Side-chain changes in a minibinder against oxytocin-neurophysin 1

The target is human oxytocin-neurophysin 1.

Target sequence: AAPDLDVRKCLPCGPGGKGRCFGPNICCAEELGCFVGTAEALRCQEENYLPSPCQSGQKACGSGGRCAVLGLCCSPDGCHADPACDAEATFSQR

Starting minibinder sequence: SVERRARKMLEYYREEEGRESLREEVRRMLEAGVKSKEDAARWMKENGIVAIANFSEKQLQEYFNMVYEELEEYLNQ

Backbone model:
Amino acid sequence: AAPDLDVRKCLPCGPGGKGRCFGPNICCAEELGCFVGTAEALRCQEENYLPSPCQSGQKACGSGGRCAVLGLCCSPDGCHADPACDAEATFSQR
Amino acid sequence: SVERRARKMLEYYREEEGRESLREEVRRMLEAGVKSKEDAARWMKENGIVAIANFSEKQLQEYFNMVYEELEEYLNQ
Repeated sequence: AAPDLDVRKCLPCGPGGKGRCFGPNICCAEELGCFVGTAEALRCQEENYLPSPCQSGQKACGSGGRCAVLGLCCSPDGCHADPACDAEATFSQR
Repeated sequence: SVERRARKMLEYYREEEGRESLREEVRRMLEAGVKSKEDAARWMKENGIVAIANFSEKQLQEYFNMVYEELEEYLNQ
């Protein structure tokens, strides 16, 4: 899809650099979940100063969000539980 | 599972890297004028921390207690 061709993944973040930013205050790592508003997500504010847009996550969910980890949909406004993100195989489909 | 992942996040906060993050969180609170447990709770809700994903209410309280413990160390020194 066009987003994969022209859109970089957002900054790595979180413990060991294993997470990816899903919003200015949201850092999600598969093993740990999402850090929302905590110090681990502070690096994600750096995306506000980068000139190119970014996108993490492959599957769209909710209003303007992407599946960040199993069962969780995240947008710049926050994360919520979303059954659309329960299927791990969906993250592998392209 | 979602519950196992939430437990791993709490374990992270008990280890060195996670404890340092809690200290940084407390530093941010102190700069914002937080002076009590009640102030900290309000500040965390206003900053969206209550929506730490996949925490049950009990797990979220456990995280808050770790933050409160670090805050009290600063206030009682």

All structures and binding effects described here are computed predictions, and none has been measured.

The first round makes the change N54W in binder helix 4, and the design ranks worse than the start. Asn54 only grazes target Leu72, whereas tryptophan lies against target Gly33, Cys34 and Leu72. Meanwhile, binder Arg5 loses its packing against target Glu31, Leu32 and Gly33, suggesting that the bulky ring fits at a neighbour's expense. The starting design remains the current lead.

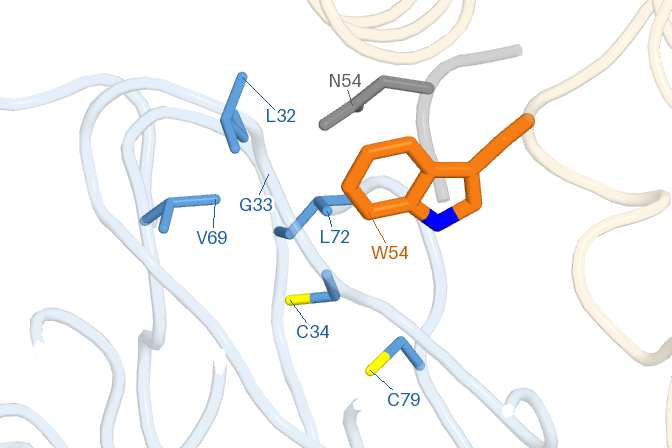
N54W near target Gly33, Cys34 and Leu72, with the old side chain in gray, the new one in orange and target residues in blue. The close-ups each come from a single predicted structure, whose polar contacts are dashed; the text counts only contacts that most of the models share.

With I52F, also in helix 4, predicted affinity is essentially unchanged. Both side chains merely skim the target around Cys34 and Thr38, so the larger ring appears to find no extra surface to bury. The change is not kept.

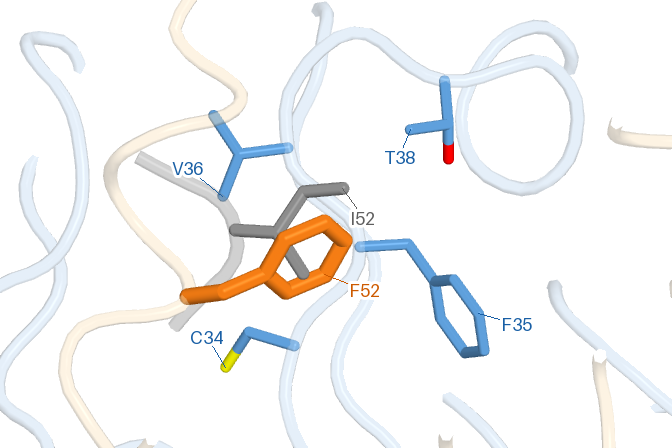
I52F beside target Cys34, Phe35, Val36 and Thr38.

Next comes Y12R in helix 1, and predicted affinity falls sharply. Tyr12 rests against target Pro15, Phe35 and Glu40 and hydrogen-bonds to that glutamate. The arginine variant cannot be placed reliably on the target. Although arginine could in principle pair with Glu40, it probably cannot replace an aromatic ring against proline and phenylalanine. Tyrosine stays.

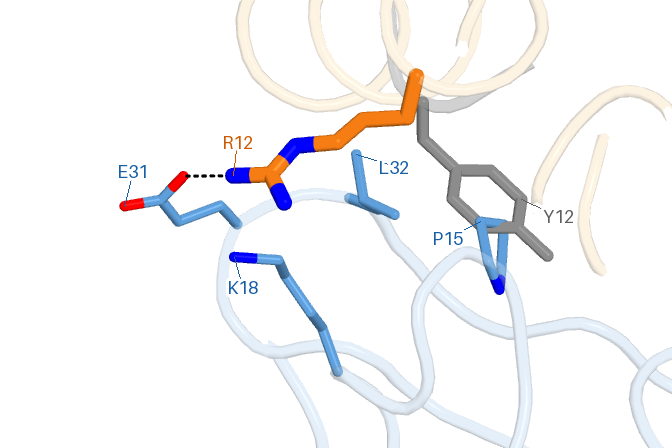
Y12R, with the old binder laid onto the new pose, near target Pro15, Lys18, Glu31 and Leu32.

M9V, in helix 1, is expected to reduce affinity. Met9 extends along the target strand from Leu32 to Phe35. Valine still meets Leu32 and Phe35 but misses Gly33 and Cys34, plausibly because it is too short to follow the strand. The change is dropped.

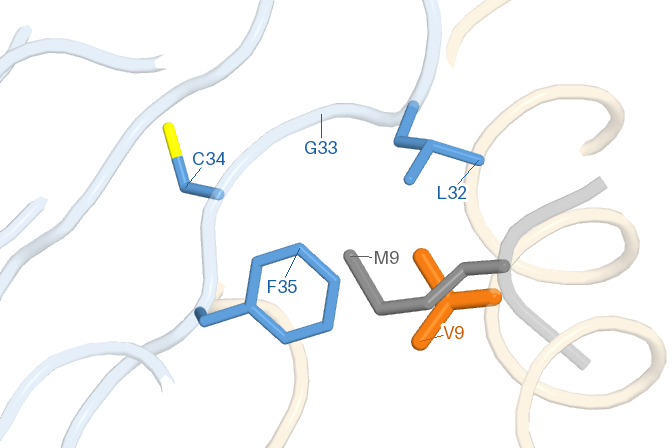
M9V against target Leu32, Gly33, Cys34 and Phe35.

Y13L, further along helix 1, ranks about level with the current lead. Tyr13 contacts target Phe35 and hydrogen-bonds to target Glu40, while leucine makes no lasting contact. The binder shifts, and new interactions, including a salt bridge from its Arg4 to target Glu31, may offset the loss. Tyr13 is retained, though it seems dispensable.

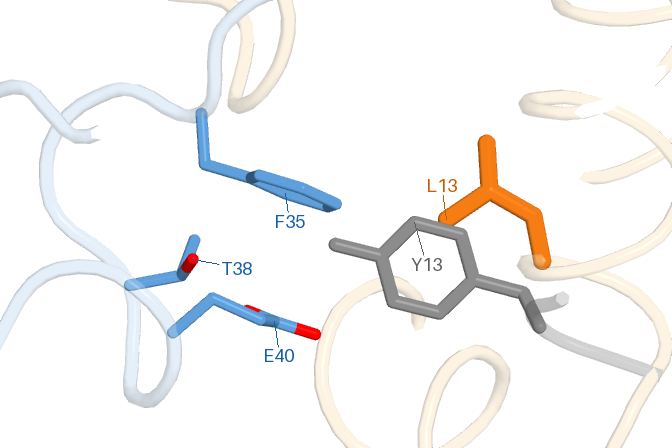
Y13L near target Phe35, Thr38 and Glu40.

Predicted affinity falls with M9I. Like valine, isoleucine reaches target Leu32 and Phe35 but loses Gly33 and Cys34. Both replacements are hydrophobic and branch close to the backbone, which suggests that methionine suits this strand through its length and flexibility as well as its nonpolar character. Met9 stays.

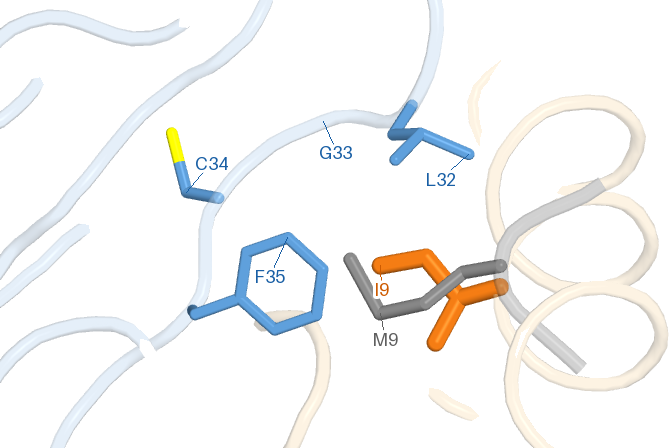
M9I alongside target Leu32, Gly33, Cys34 and Phe35.

S21E, in helix 2, ranks worse. Ser21 hydrogen-bonds to target Glu40, and glutamate replaces that bond with a close approach between negative charges. The lost bond, the repulsion or both may be responsible, and the change is discarded.

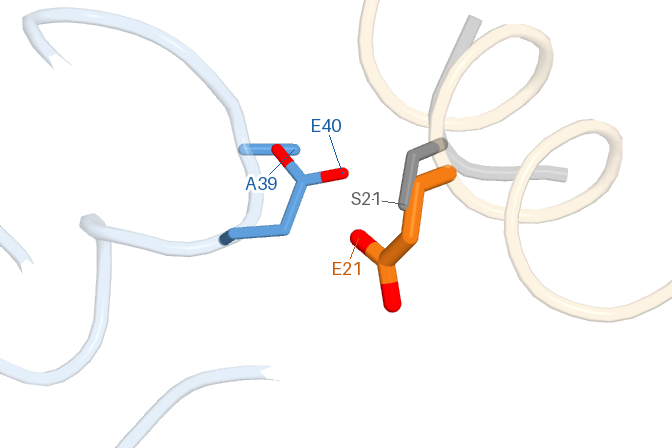
S21E next to target Ala39 and Glu40.

N47K, in helix 3, leaves predicted affinity about where it was. Lysine turns a glancing contact with target Gly37 into a fuller one, but gains elsewhere come with losses, including the salt bridge from binder Lys8 to target Glu31. The starting design is still the current lead.

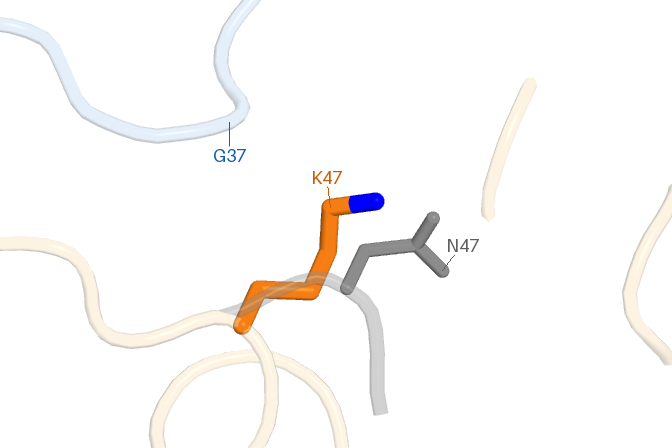
N47K beside target Gly37.

The combination E17W+R28F+N47H+Y63S ranks far worse. In the current lead, Glu17 and Arg28 of helix 2 lie against target Pro15 and Leu42 respectively, while Asn47 in helix 3 and Tyr63 in helix 5 brush target Gly37 and Thr38. The variant has no dependable binding arrangement, so its contacts cannot be read and no single change can be blamed. All are dropped.

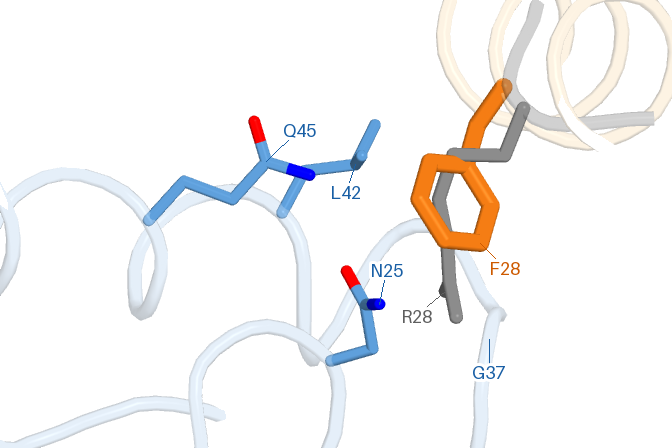
R28F, with the old binder laid onto the new pose, near target Asn25, Gly37, Leu42 and Gln45.

With E25D in helix 2, predicted affinity rises slightly. Aspartate preserves the hydrogen bond to the backbone of target Ala39 and adds packing against target Thr38 and Ala39, while binder Arg28 gains a hydrogen bond to the backbone of target Gly37. The shorter side chain seems to fit more snugly, although its charge now lies near target Glu40. This design becomes the current lead.

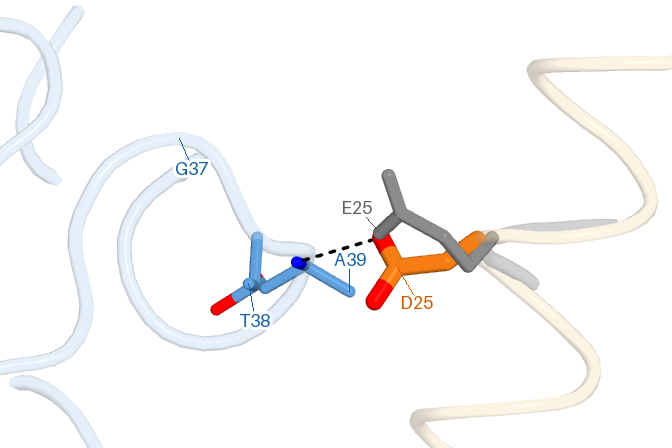
E25D beside target Gly37, Thr38 and Ala39.

N54Q, in helix 4, ranks about the same as the current lead. Asn54 contacts only target Leu72, whereas the longer glutamine also meets target Gly33 and hydrogen-bonds to the backbone of target Leu32 and Cys34. Binder Met9 loses target Leu32, however, and binder Arg28 loses its bond to target Gly37, perhaps cancelling the gain. The change is not adopted in this round.

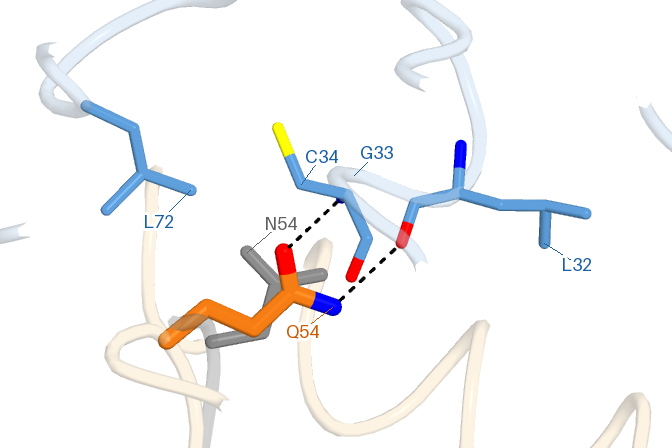
N54Q near target Leu32, Gly33, Cys34 and Leu72.

A41L+A51I+N54Q+E73K is expected to enhance affinity. In helix 4, Gln54 lies against target Gly33, Cys34 and Leu72 and hydrogen-bonds to the Cys34 backbone. Ile51 just reaches target Cys34, Val36 and Cys79, where alanine had no persistent contact. Binder positions 41 in helix 3 and 73 in helix 5 stay off the interface. This round alone cannot apportion the benefit, and all four changes enter the current lead.

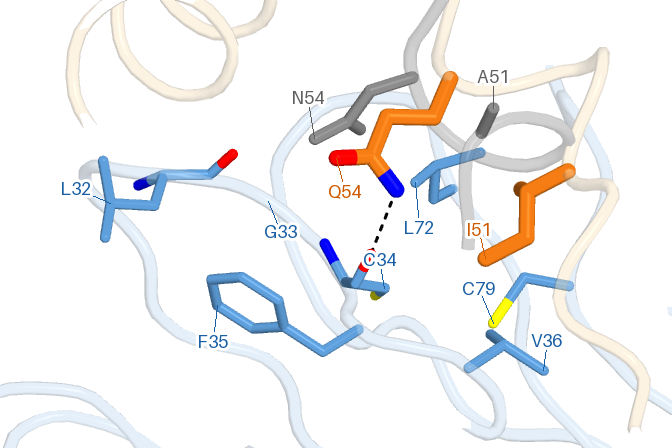
N54Q and A51I near target Leu32 through Val36, Leu72 and Cys79.

The reversal Q54N ranks worse. Asparagine keeps target Leu72 but gives up Gly33, Cys34 and the backbone hydrogen bond. Glutamine therefore contributes in this design, probably because its extra methylene carries the amide to the strand. Since N54Q alone was neutral earlier, its value appears to depend on the accompanying changes. Gln54 stays.

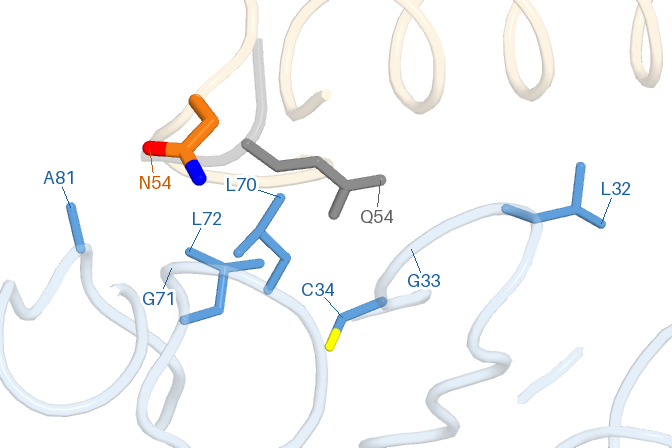
Q54N near target Leu32, Gly33, Cys34 and Leu72.

Predicted affinity falls with L22I+L30V+G48F. Binder positions 22 and 30, in helix 2, have no stable target contact before or after. In the binder loop preceding helix 4, Gly48 grazes target Val36, whereas phenylalanine covers target Gly37 and Thr38. Binder Arg5, however, loses packing against target Glu31, Gly33 and Val69, which may outweigh that addition. The set is not kept.

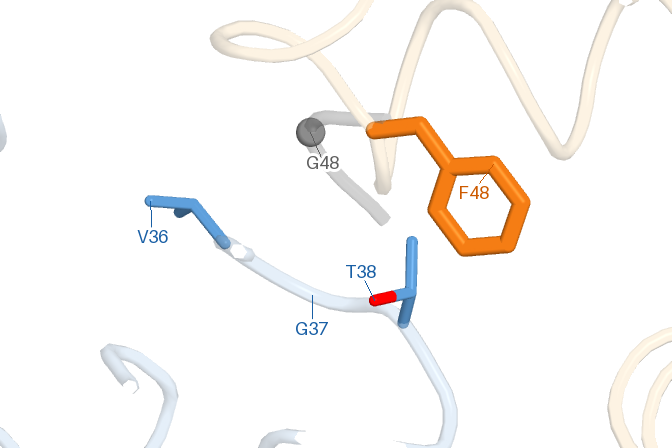
G48F, with the old binder laid onto the new pose, beside target Val36, Gly37 and Thr38.

L30V+G48F+F55L ranks better. Phe48 again covers target Gly37 and Thr38, but this time binder Arg5 keeps its contacts, and binder Val50 and Ile51 gain packing against target Cys79 and Thr38 respectively. Neither position 30 nor position 55, in the loop after helix 4, engages the target before or after, so any effect of theirs is presumably indirect. All three changes join the current lead.

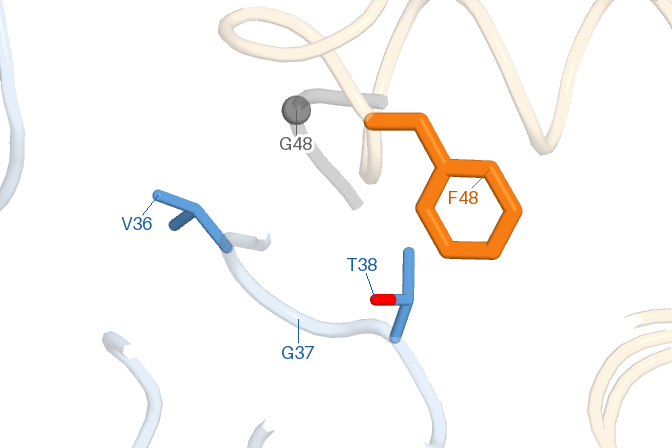
G48F near target Val36, Gly37 and Thr38, with the old binder superimposed on the new pose.

L22I alone makes no appreciable difference to predicted affinity and is not kept. Neither side chain has a lasting target contact. This variant differs from the lower-ranking L22I+L30V+G48F design only by F55L, which points to Leu55 as helpful in this setting, perhaps through the binder's internal packing.

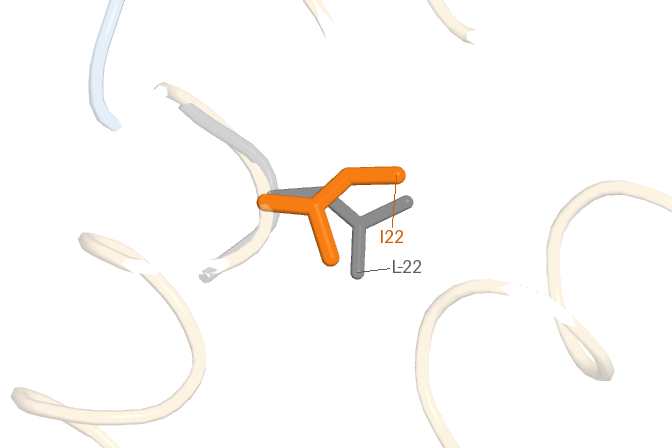
L22I, with no target residue close enough to be drawn.

L22I+I52F+K58E is expected to reduce affinity. These positions, in helices 2, 4 and 5, make no sustained target contact in either design. Elsewhere, binder Val2 loses target Leu70 and binder Tyr13 loses its hydrogen bond to target Glu40, but the contacts do not reveal which change is responsible. The current lead stands.

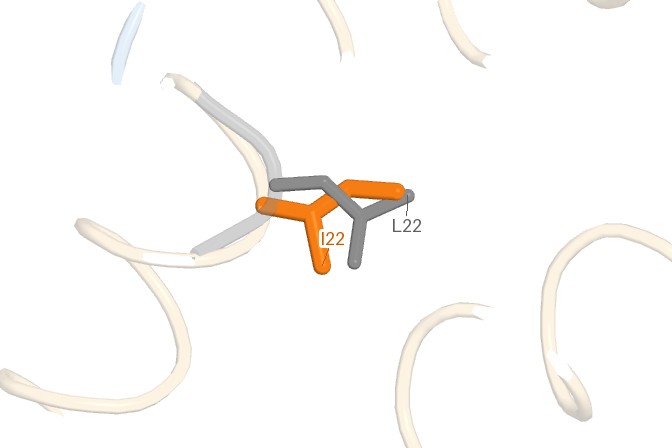
The L22I site in the binder, with no target residue near enough to show.

L60Q, in helix 5, ranks slightly better and is carried into the current lead. Neither leucine nor glutamine engages the target, and the only contact difference is that binder Met9 loses target Leu32. The contacts do not explain this small gain.

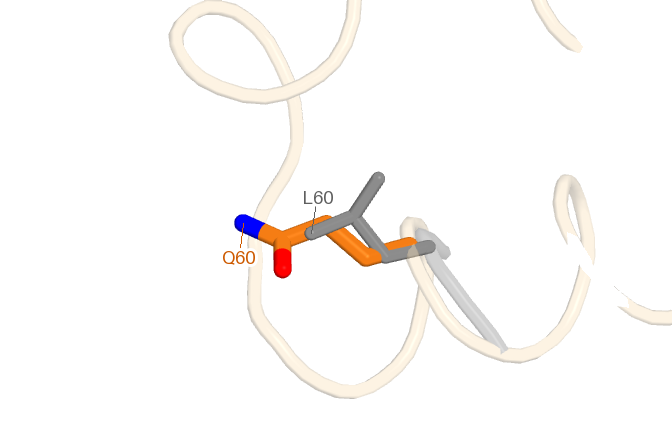
L60Q, with no target residue within drawing range.

S21E, now made on this lead, leaves predicted affinity about the same. Here Ser21 only skims target Ala39 and Glu40, so there is no hydrogen bond to lose. Glutamate settles against both despite the like charge, suggesting that its earlier penalty was not due to repulsion alone. The change is not kept.

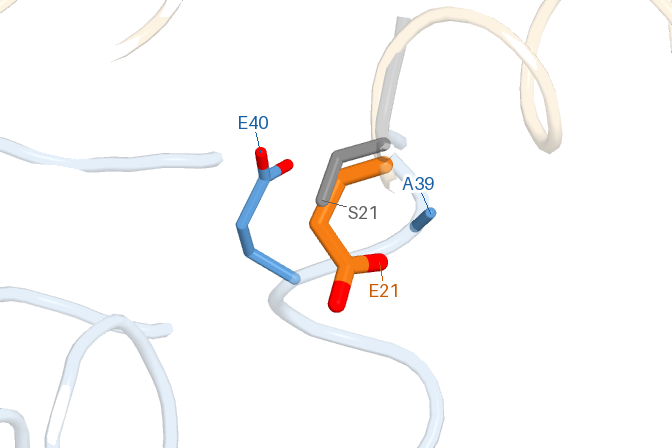
S21E alongside target Ala39 and Glu40.

The best design overall carries E25D+L30V+A41L+G48F+A51I+N54Q+F55L+L60Q+E73K. It ranks far better than the start, and its interface is predicted with confidence.

Final sequence: SVERRARKMLEYYREEEGRESLREDVRRMVEAGVKSKEDALRWMKENFIVIIAQLSEKQQQEYFNMVYEELEKYLNQ

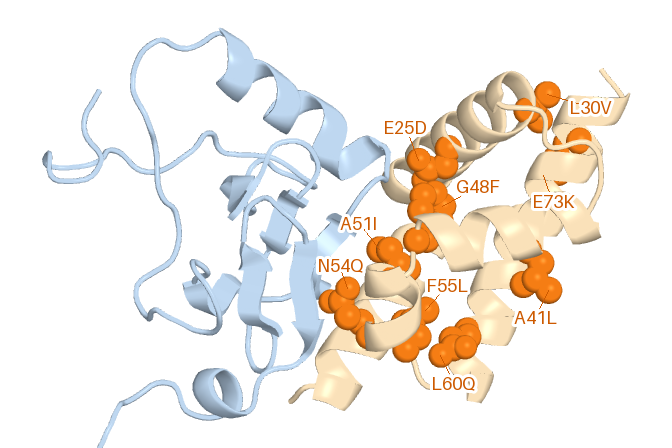
The whole final complex, with the target in pale blue, the binder in pale orange and side chains that differ from the start as orange spheres.

The predictions favor a binder that covers the target strand from Leu32 to Val36 and the adjoining stretch from Gly37 to Glu40. On binder helix 1, they favor aromatic Tyr12 against target Pro15, Phe35 and Glu40, and long, unbranched Met9 over target Gly33 and Phe35. Binder Arg5, never itself changed, lies across target Glu31 to Gly33 and bonds to the backbone of target Leu70, while binder Lys8 pairs with target Glu31.

Elsewhere on the binder, the predictions favor polar side chains of a length suited to the target backbone: short Asp25 for target Ala39 and, with its accompanying changes, longer Gln54 for target Cys34. Hydrophobic Phe48, Val50 and Ile51 cover target Phe35 to Thr38 and Cys79, although their individual contributions are not isolated, and binder Leu55 seems to help from outside the interface.

The changes to avoid, on these predictions, are arginine at binder position 12, valine or isoleucine at 9, tryptophan at 54, and glutamate at 21 where it displaces a hydrogen bond to target Glu40. Added contact is best judged together with what it costs elsewhere, particularly along helix 1.